# Nanobody substitutions against the UPF0102 protein TBC1_11206

The surface covered by this nanobody comprised one face of a helix, a short strand and nearby loop segments, with charged side chains lying among nonpolar ones. It belonged to TBC1_11206, a UPF0102 protein from Bacteroidota, and the sequence used may be one domain of it.

Target sequence: MAEHNDLGRAGEEIAAKHLRDHGYTIRDTNWRFGKDEIDIIAETDNCLVVVEVKTRTSNYFGEPEVFVNSAKQRFLVRATQAYIEKNNIEKEARFDIISVILNNTTKRVHHIEDAFYPVL

Starting nanobody: QVQLVESGGGLVQAGGSLRLSCAASESTYGIIQIGWFRQAPGPEREFVATIYWRLGIPYYRNSVKGRFTISRDNAKNTVYLQMNNMKPEDTAVYYCAATREVGLDSESDADYWGQGTQVTVSS

Predicted complex (target, then binder):
């Protein structure tokens, strides 16, 4: 139980470090909205960047297909609009995915920019 | 409580341009999408374009893509519909609509409606 939470938290810390190393500023992490949360809210000079972090221990089934289902996309839209309103943000929003594979021998980060365009 | 007021309707020649405005009341708190529907003679208001109010991401009915552009100005609480290369089939009453939910592409999705503004395209 504690080790399960430790893996997810380690993945998010790795994702946050990746973002900082690539010129992003971290605004918030684990920002709660209703029953769910946004993993990382970051920004560039031009964009507010909402990041979903997916952490796995294995790439057993080949190259990971990184997918955010429609229910999660709808949540992210609602949560991001609430964040923008609360913080008076003037930047356009972008939705990214950071996939982290983390085990005893591997630490691999795959950052997908503009991973999805929220649909109706 | 959101109130929506359309303006900018009128008569335009085919091939011409017209810009509609939708002014929202001071309180847009919790509004997810604002957009435009239109009603020609017939039973239904049809989706034209919508924009995520804070995200700024637009969506268009296929028949208007490339001709119409929706935009918003959060500071003025206003949504615009720039209509270019207009055709007689664009003739309709245009309504501004808003929703507190994700998804505004059907009449039943809207929580708030404006009064409508007439657009007439002469051939």
């Amino acid at each position: 139980m504690a080790e399960h939470n430790d893996l997810g938290r380690a993945g998010e810390e790795i994702a946050a470090k990746h973002l900082r190393d690539h010129g992003y500023t971290i605004r918030d992490t684990n920002w709660r909205f209703g029953k769910d949360e946004i993993d990382i809210i970051a920004e560039t000079d031009n964009c507010l960047v909402v990041v979903e972090v997916k952490t796995r221990t294995s790439n057993y089934f080949g190259e990971p297909e990184v997918f955010v289902n429609s229910a999660k996309q709808r949540f992210l839209v609602r949560a991001t609009q609430a964040y923008i309103e609360k913080n008076n943000i003037e930047k356009e929003a972008r939705f990214d995915i950071i996939s982290v594979i983390l085990n005893n021998t591997t630490k691999r980060v795959h950052h997908i920019e503009d991973a999805f365009y929220p649909v109706l | 409580q959101v109130q929506l007021v359309e303006s900018g309707g009128g008569l335009v020649q085919a091939g011409g341009s017209l810009r509609l405005s939708c002014a929202a009341s001071e309180s847009t708190y919790g509004i997810i999408q604002i957009g435009w529907f239109r009603q020609a003679p017939g039973p239904e208001r049809e989706f034209v374009a919508t924009i995520y109010w804070r995200l700024g991401i637009p969506y268009y009915r296929n028949s208007v893509k490339g001709r119409f552009t929706i935009s918003r100005d959060n500071a003025k609480n206003t949504v615009y519909l720039q209509m270019n290369n207009m055709k007689p089939e664009d003739t309709a009453v245009y309504y501004c609509a808003a929703t507190r939910e994700v998804g505004l592409d059907s009449e039943s999705d809207a929580d708030y409606w404006g009064q409508g503004t007439q657009v007439t395209v002469s051939s």

Residues were numbered sequentially along each chain, not by an antibody scheme. All structures and binding effects here were computed, and would need confirming by experiment. Each step made one substitution in the baseline, the best nanobody up to that point.

## Step 1: p.Pro58Arg

Pro58, in the binder's CDR2, made a backbone hydrogen bond to target Tyr117. With arginine there, predicted affinity rose sharply, and the variant became the baseline. Arg58 formed a salt bridge with target Glu92. This charge pairing probably outweighed the loss of contacts from binder Ile32 to target Gln81 and from binder Arg54 to target Ile84.

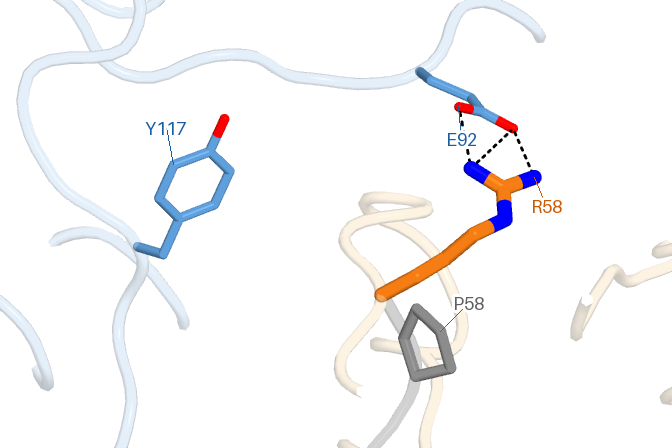
The p.Pro58Arg substitution beside target Glu92 and Tyr117, with the old side chain gray, the new one orange and target residues blue. Here and below, any dashes link polar atoms that lie close in one sampled model; a bond that most other predictions lack is treated as absent in the text.

## Step 2: p.Leu55Arg

CDR2's Leu55 nestled among target Val77, Thr80, Gln81, Ala93 and Phe95, and shared a backbone hydrogen bond with Ala93. Arginine was predicted to be severely damaging. No reliable binding arrangement emerged, probably because this largely nonpolar pocket could not accommodate a long, charged side chain.

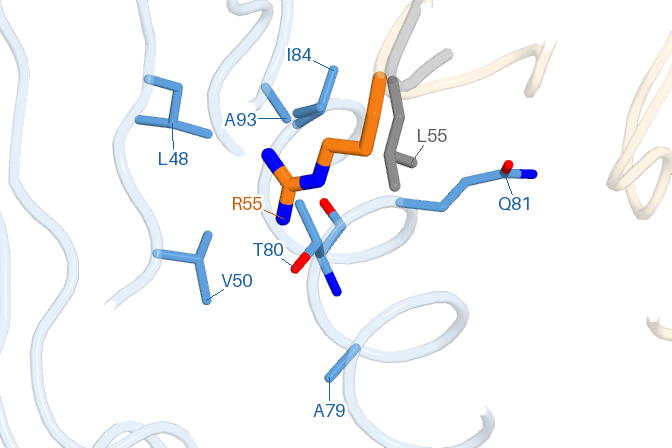
The p.Leu55Arg variant laid onto the earlier pose, near target Thr80, Gln81, Ile84 and Ala93.

## Step 3: p.Arg58Glu

Glutamate reversed the charge of binder Arg58, the partner of target Glu92. By the model, the variant was far less likely to bind. Its placement was uncertain, but repulsion between neighbouring carboxylates would be a natural explanation.

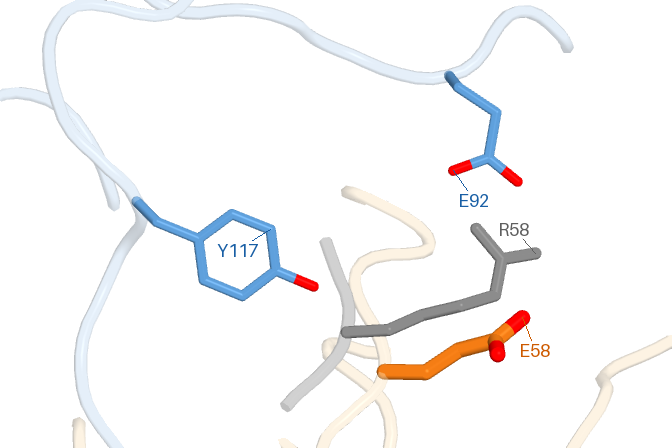
The p.Arg58Glu substitution with target Glu92 and Tyr117.

## Step 4: p.Gly56Glu

Gly56 of CDR2 only grazed target Glu92. The glutamate variant underperformed badly in silico and could not be placed with confidence. The turn may have needed glycine's small size and flexibility, and an acid near Glu92 may have added repulsion.

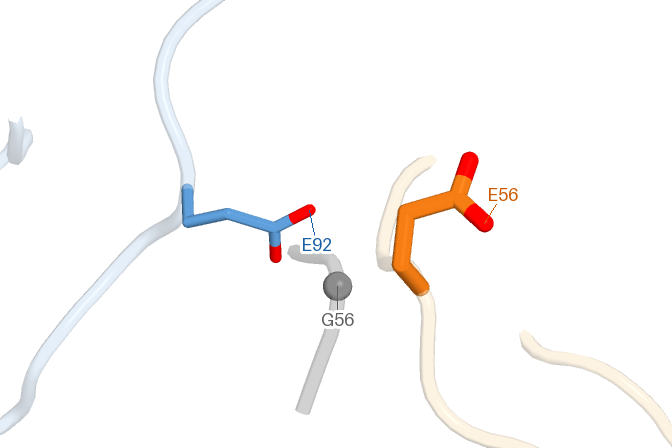
The p.Gly56Glu substitution with target Glu92.

## Step 5: p.Tyr52Asp

Tyr52 of CDR2 rested against target Val77 and Pro118 and hydrogen-bonded to the latter's backbone. Predicted affinity fell steeply with aspartate. The model gave no dependable complex, perhaps because a carboxylate is costly to strip of water beside nonpolar residues.

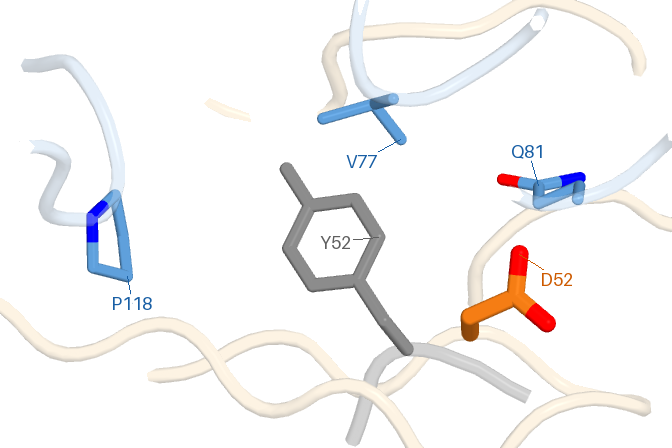
The p.Tyr52Asp substitution with target Val77, Gln81 and Pro118.

## Step 6: p.Ile57Phe

Ile57 of CDR2 lay against target Phe95, Tyr117 and Pro118. Phenylalanine was predicted to be advantageous and joined Arg58 in the baseline. The ring kept those contacts and reached target Ala93, probably filling this hydrophobic patch more completely. Binder Tyr29 and Gly30 also engaged target Glu85, while binder Arg54 shifted its packing from Glu85 to Ile84.

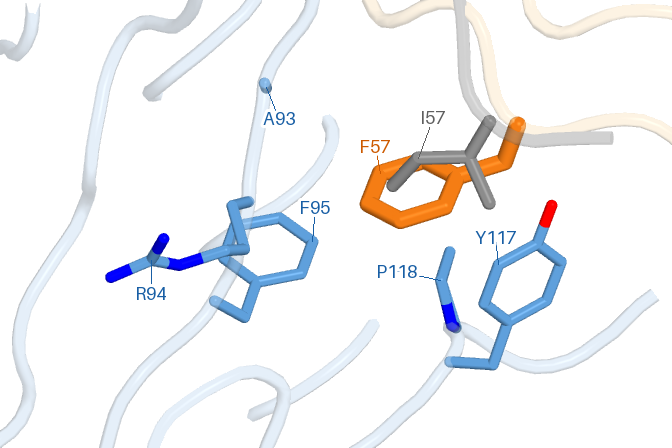
The p.Ile57Phe substitution with target Ala93, Phe95, Tyr117 and Pro118.

## Step 7: p.Ile32Phe

In CDR1, Ile32 leaned on target Gln81. Substituting phenylalanine gave a design that underperformed in silico. The ring additionally reached target Val77 and Arg78, but binder Tyr52 lost its packing with target Pro118, as did binder Val102 with target Arg74. The ring may have nudged the neighbouring loops out of position.

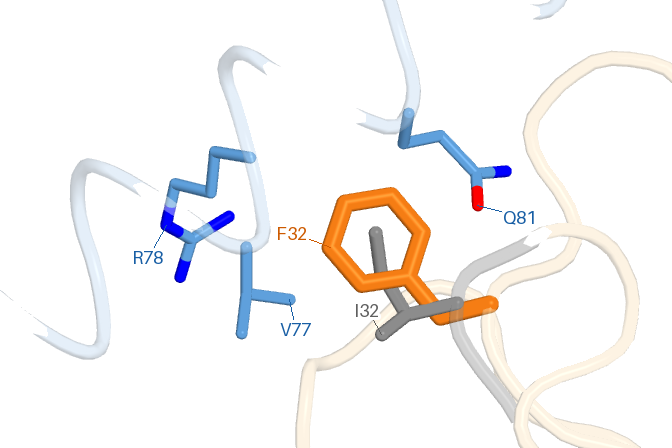
The p.Ile32Phe substitution with target Val77, Arg78 and Gln81.

## Step 8: p.Leu55Val

Valine shortened binder Leu55, which spanned the pocket between the target's helix and strand. Predicted affinity fell. Val55 retained Thr80, Gln81 and the backbone bond to Ala93, but no longer nestled against Val77, Ala93 or Phe95. Binder Val102 also left Val77, although binder Arg72 met target Glu92. The pocket apparently required reach as well as nonpolar character.

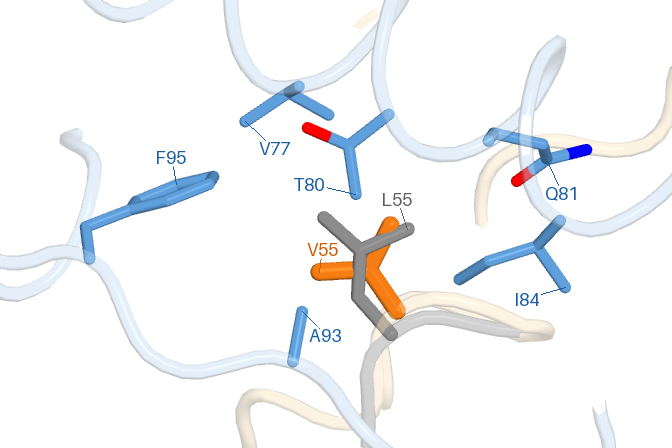
The p.Leu55Val substitution with target Val77, Thr80, Gln81, Ala93 and Phe95.

## Step 9: p.Arg58Ile

Binder Arg58 now combined its salt bridge to target Glu92 with a backbone hydrogen bond to target Tyr117. Isoleucine made binding less likely, by the model. The backbone bond survived but the salt bridge vanished, suggesting that the charge mattered.

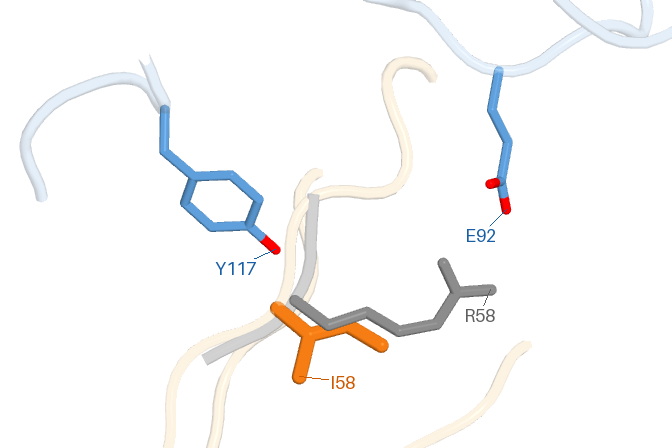
The p.Arg58Ile substitution with target Glu92 and Tyr117.

## Step 10: p.Ile32His

Histidine replaced binder Ile32, next to target Gln81, and was predicted to be damaging. His32 still touched Gln81, yet the same Tyr52 and Val102 contacts disappeared as with phenylalanine. A flat ring, polar or not, seemed to fit less well than branched isoleucine.

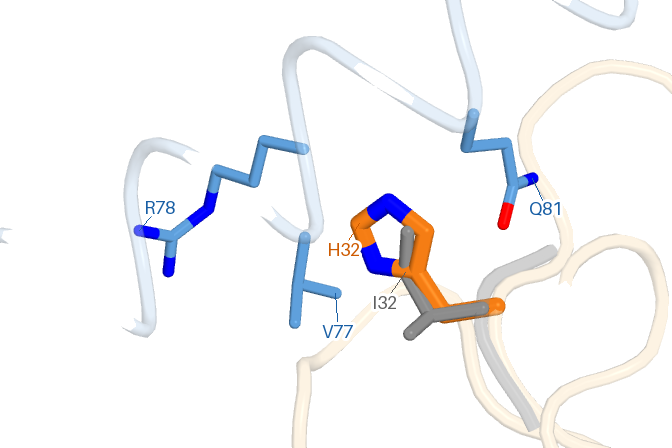
The p.Ile32His substitution with target Val77, Arg78 and Gln81.

## Step 11: p.Gly30Glu

CDR1's Gly30 hydrogen-bonded through its backbone to target Glu85. With glutamate, predicted affinity dropped. Glu30 found no lasting target contact, plausibly because the acids repelled each other. A salt bridge from binder Arg54 to Glu85 appeared but did not compensate.

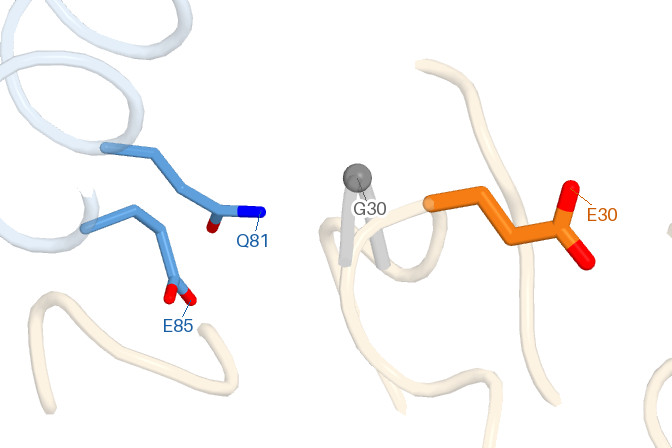
The p.Gly30Glu substitution with target Gln81 and Glu85.

## Step 12: p.Tyr52Asn

In this baseline, binder Tyr52 contacted target Val77 and Pro118 and hydrogen-bonded to the backbone of Val119. Asparagine was predicted to be tolerated, performing about equally, and tyrosine was retained. Asn52 merely brushed Val77, but binder Arg54 gained packing and a salt bridge with target Glu85, and binder Leu55 reached target Ile84. These gains may have offset the missing ring. Since asparagine resembles aspartate in size, the earlier penalty probably came from charge.

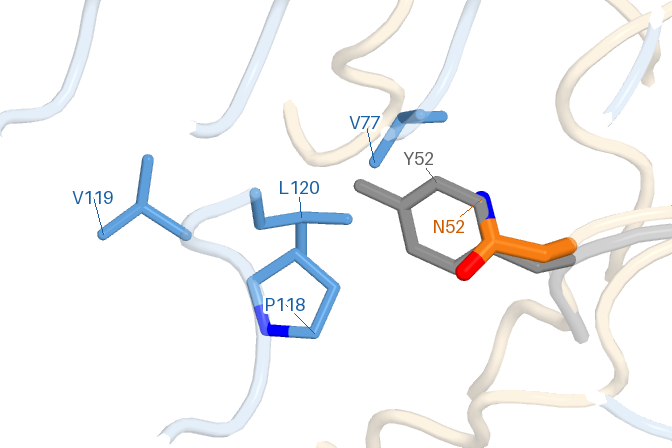
The p.Tyr52Asn substitution with target Val77, Pro118, Val119 and Leu120.

## Step 13: p.Gly56Pro

Proline replaced binder Gly56, at the fringe of target Glu92. The design underperformed in silico. Pro56 only skimmed target Glu92, Ala93 and Tyr117. Binder Arg54 gained a backbone bond to target Gln81, but binder Leu55 lost its own to Ala93, and Tyr29 and Gly30 released target Glu85. Proline's rigid backbone probably distorted the turn.

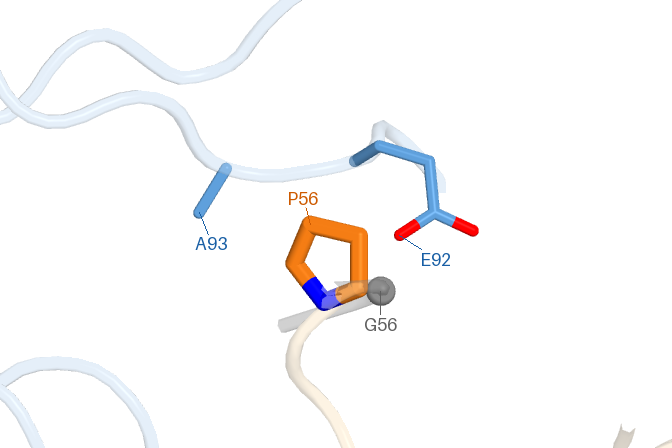
The p.Gly56Pro substitution with target Glu92 and Ala93.

## Step 14: p.Phe57Thr

Binder Phe57 covered target Ala93, Phe95, Tyr117 and Pro118. Predicted affinity plunged with threonine, which kept only Pro118. Binder Arg58 lost its bond to Tyr117, and Tyr29 and Gly30 left target Glu85, though Arg54 settled against it. A small polar residue likely left the patch underfilled.

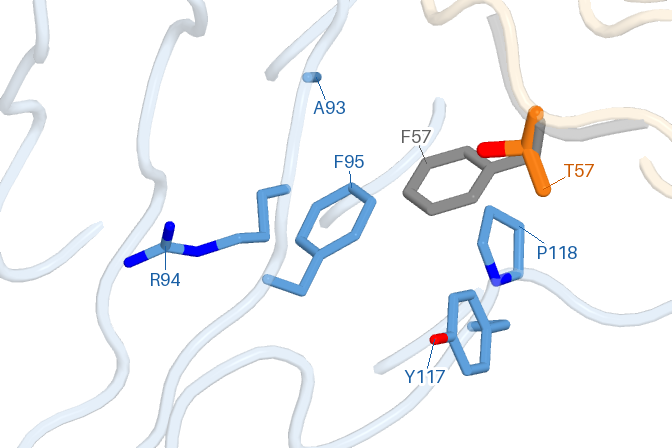
The p.Phe57Thr substitution with target Ala93, Phe95, Tyr117 and Pro118.

## Step 15: p.Arg58Thr

Threonine replaced binder Arg58, which engaged target Glu92 and Tyr117. This variant was less likely to bind, by the model. Like isoleucine, it kept the Tyr117 backbone bond without the salt bridge, so polarity apparently could not stand in for a long cationic side chain. Binder Arg54 gained contact with target Glu85, while Tyr52 slipped off target Pro118.

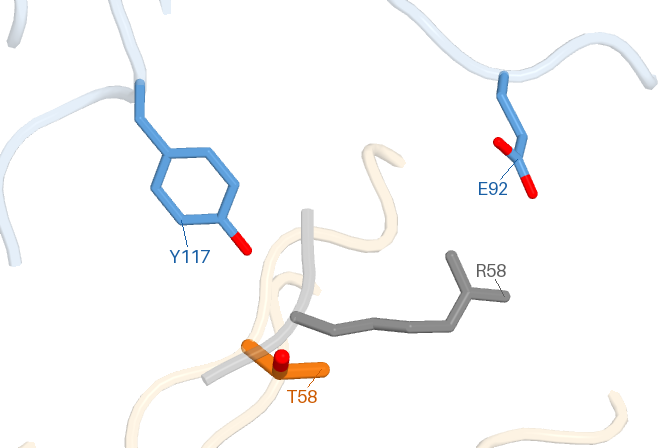
The p.Arg58Thr substitution with target Glu92 and Tyr117.

## The resulting design

The best design carried p.Pro58Arg and p.Ile57Phe. It far outperformed the starting nanobody in silico, although confidence in its modelled interface was only moderate.

Final nanobody: QVQLVESGGGLVQAGGSLRLSCAASESTYGIIQIGWFRQAPGPEREFVATIYWRLGFRYYRNSVKGRFTISRDNAKNTVYLQMNNMKPEDTAVYYCAATREVGLDSESDADYWGQGTQVTVSS

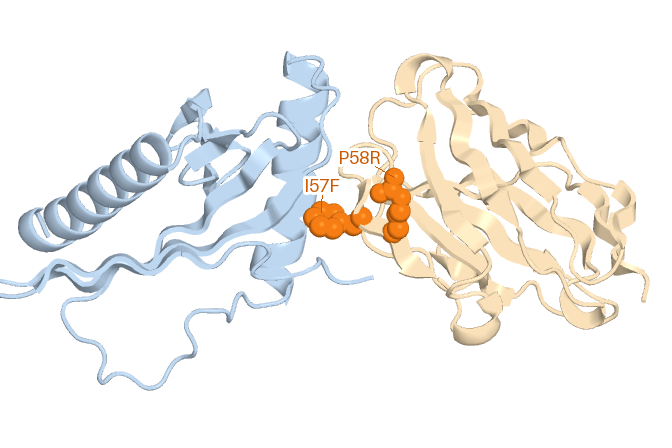
The whole final complex, with the target pale blue, the binder pale orange and the substituted side chains as orange spheres.

## What this target wanted from a binder

The predictions favored an interface centred on CDR2. Leucine at binder position 55 filled the pocket between target Val77 and Phe95, an aromatic ring at 57 covered target Phe95, Tyr117 and Pro118, and arginine at 58 paired with target Glu92. Glycine was preferred at binder positions 30 and 56 and isoleucine at 32, while 52 accepted neutral tyrosine or asparagine. Binder Tyr59, Glu101, Val102 and Asp105 also made contacts, but their importance was untested.

The predictions disfavored acids at binder positions 30, 52, 56 and 58, arginine or a shorter side chain at 55, and a small polar residue at 57. Uncharged residues at 58, proline at 56 and rings at 32 were also best avoided.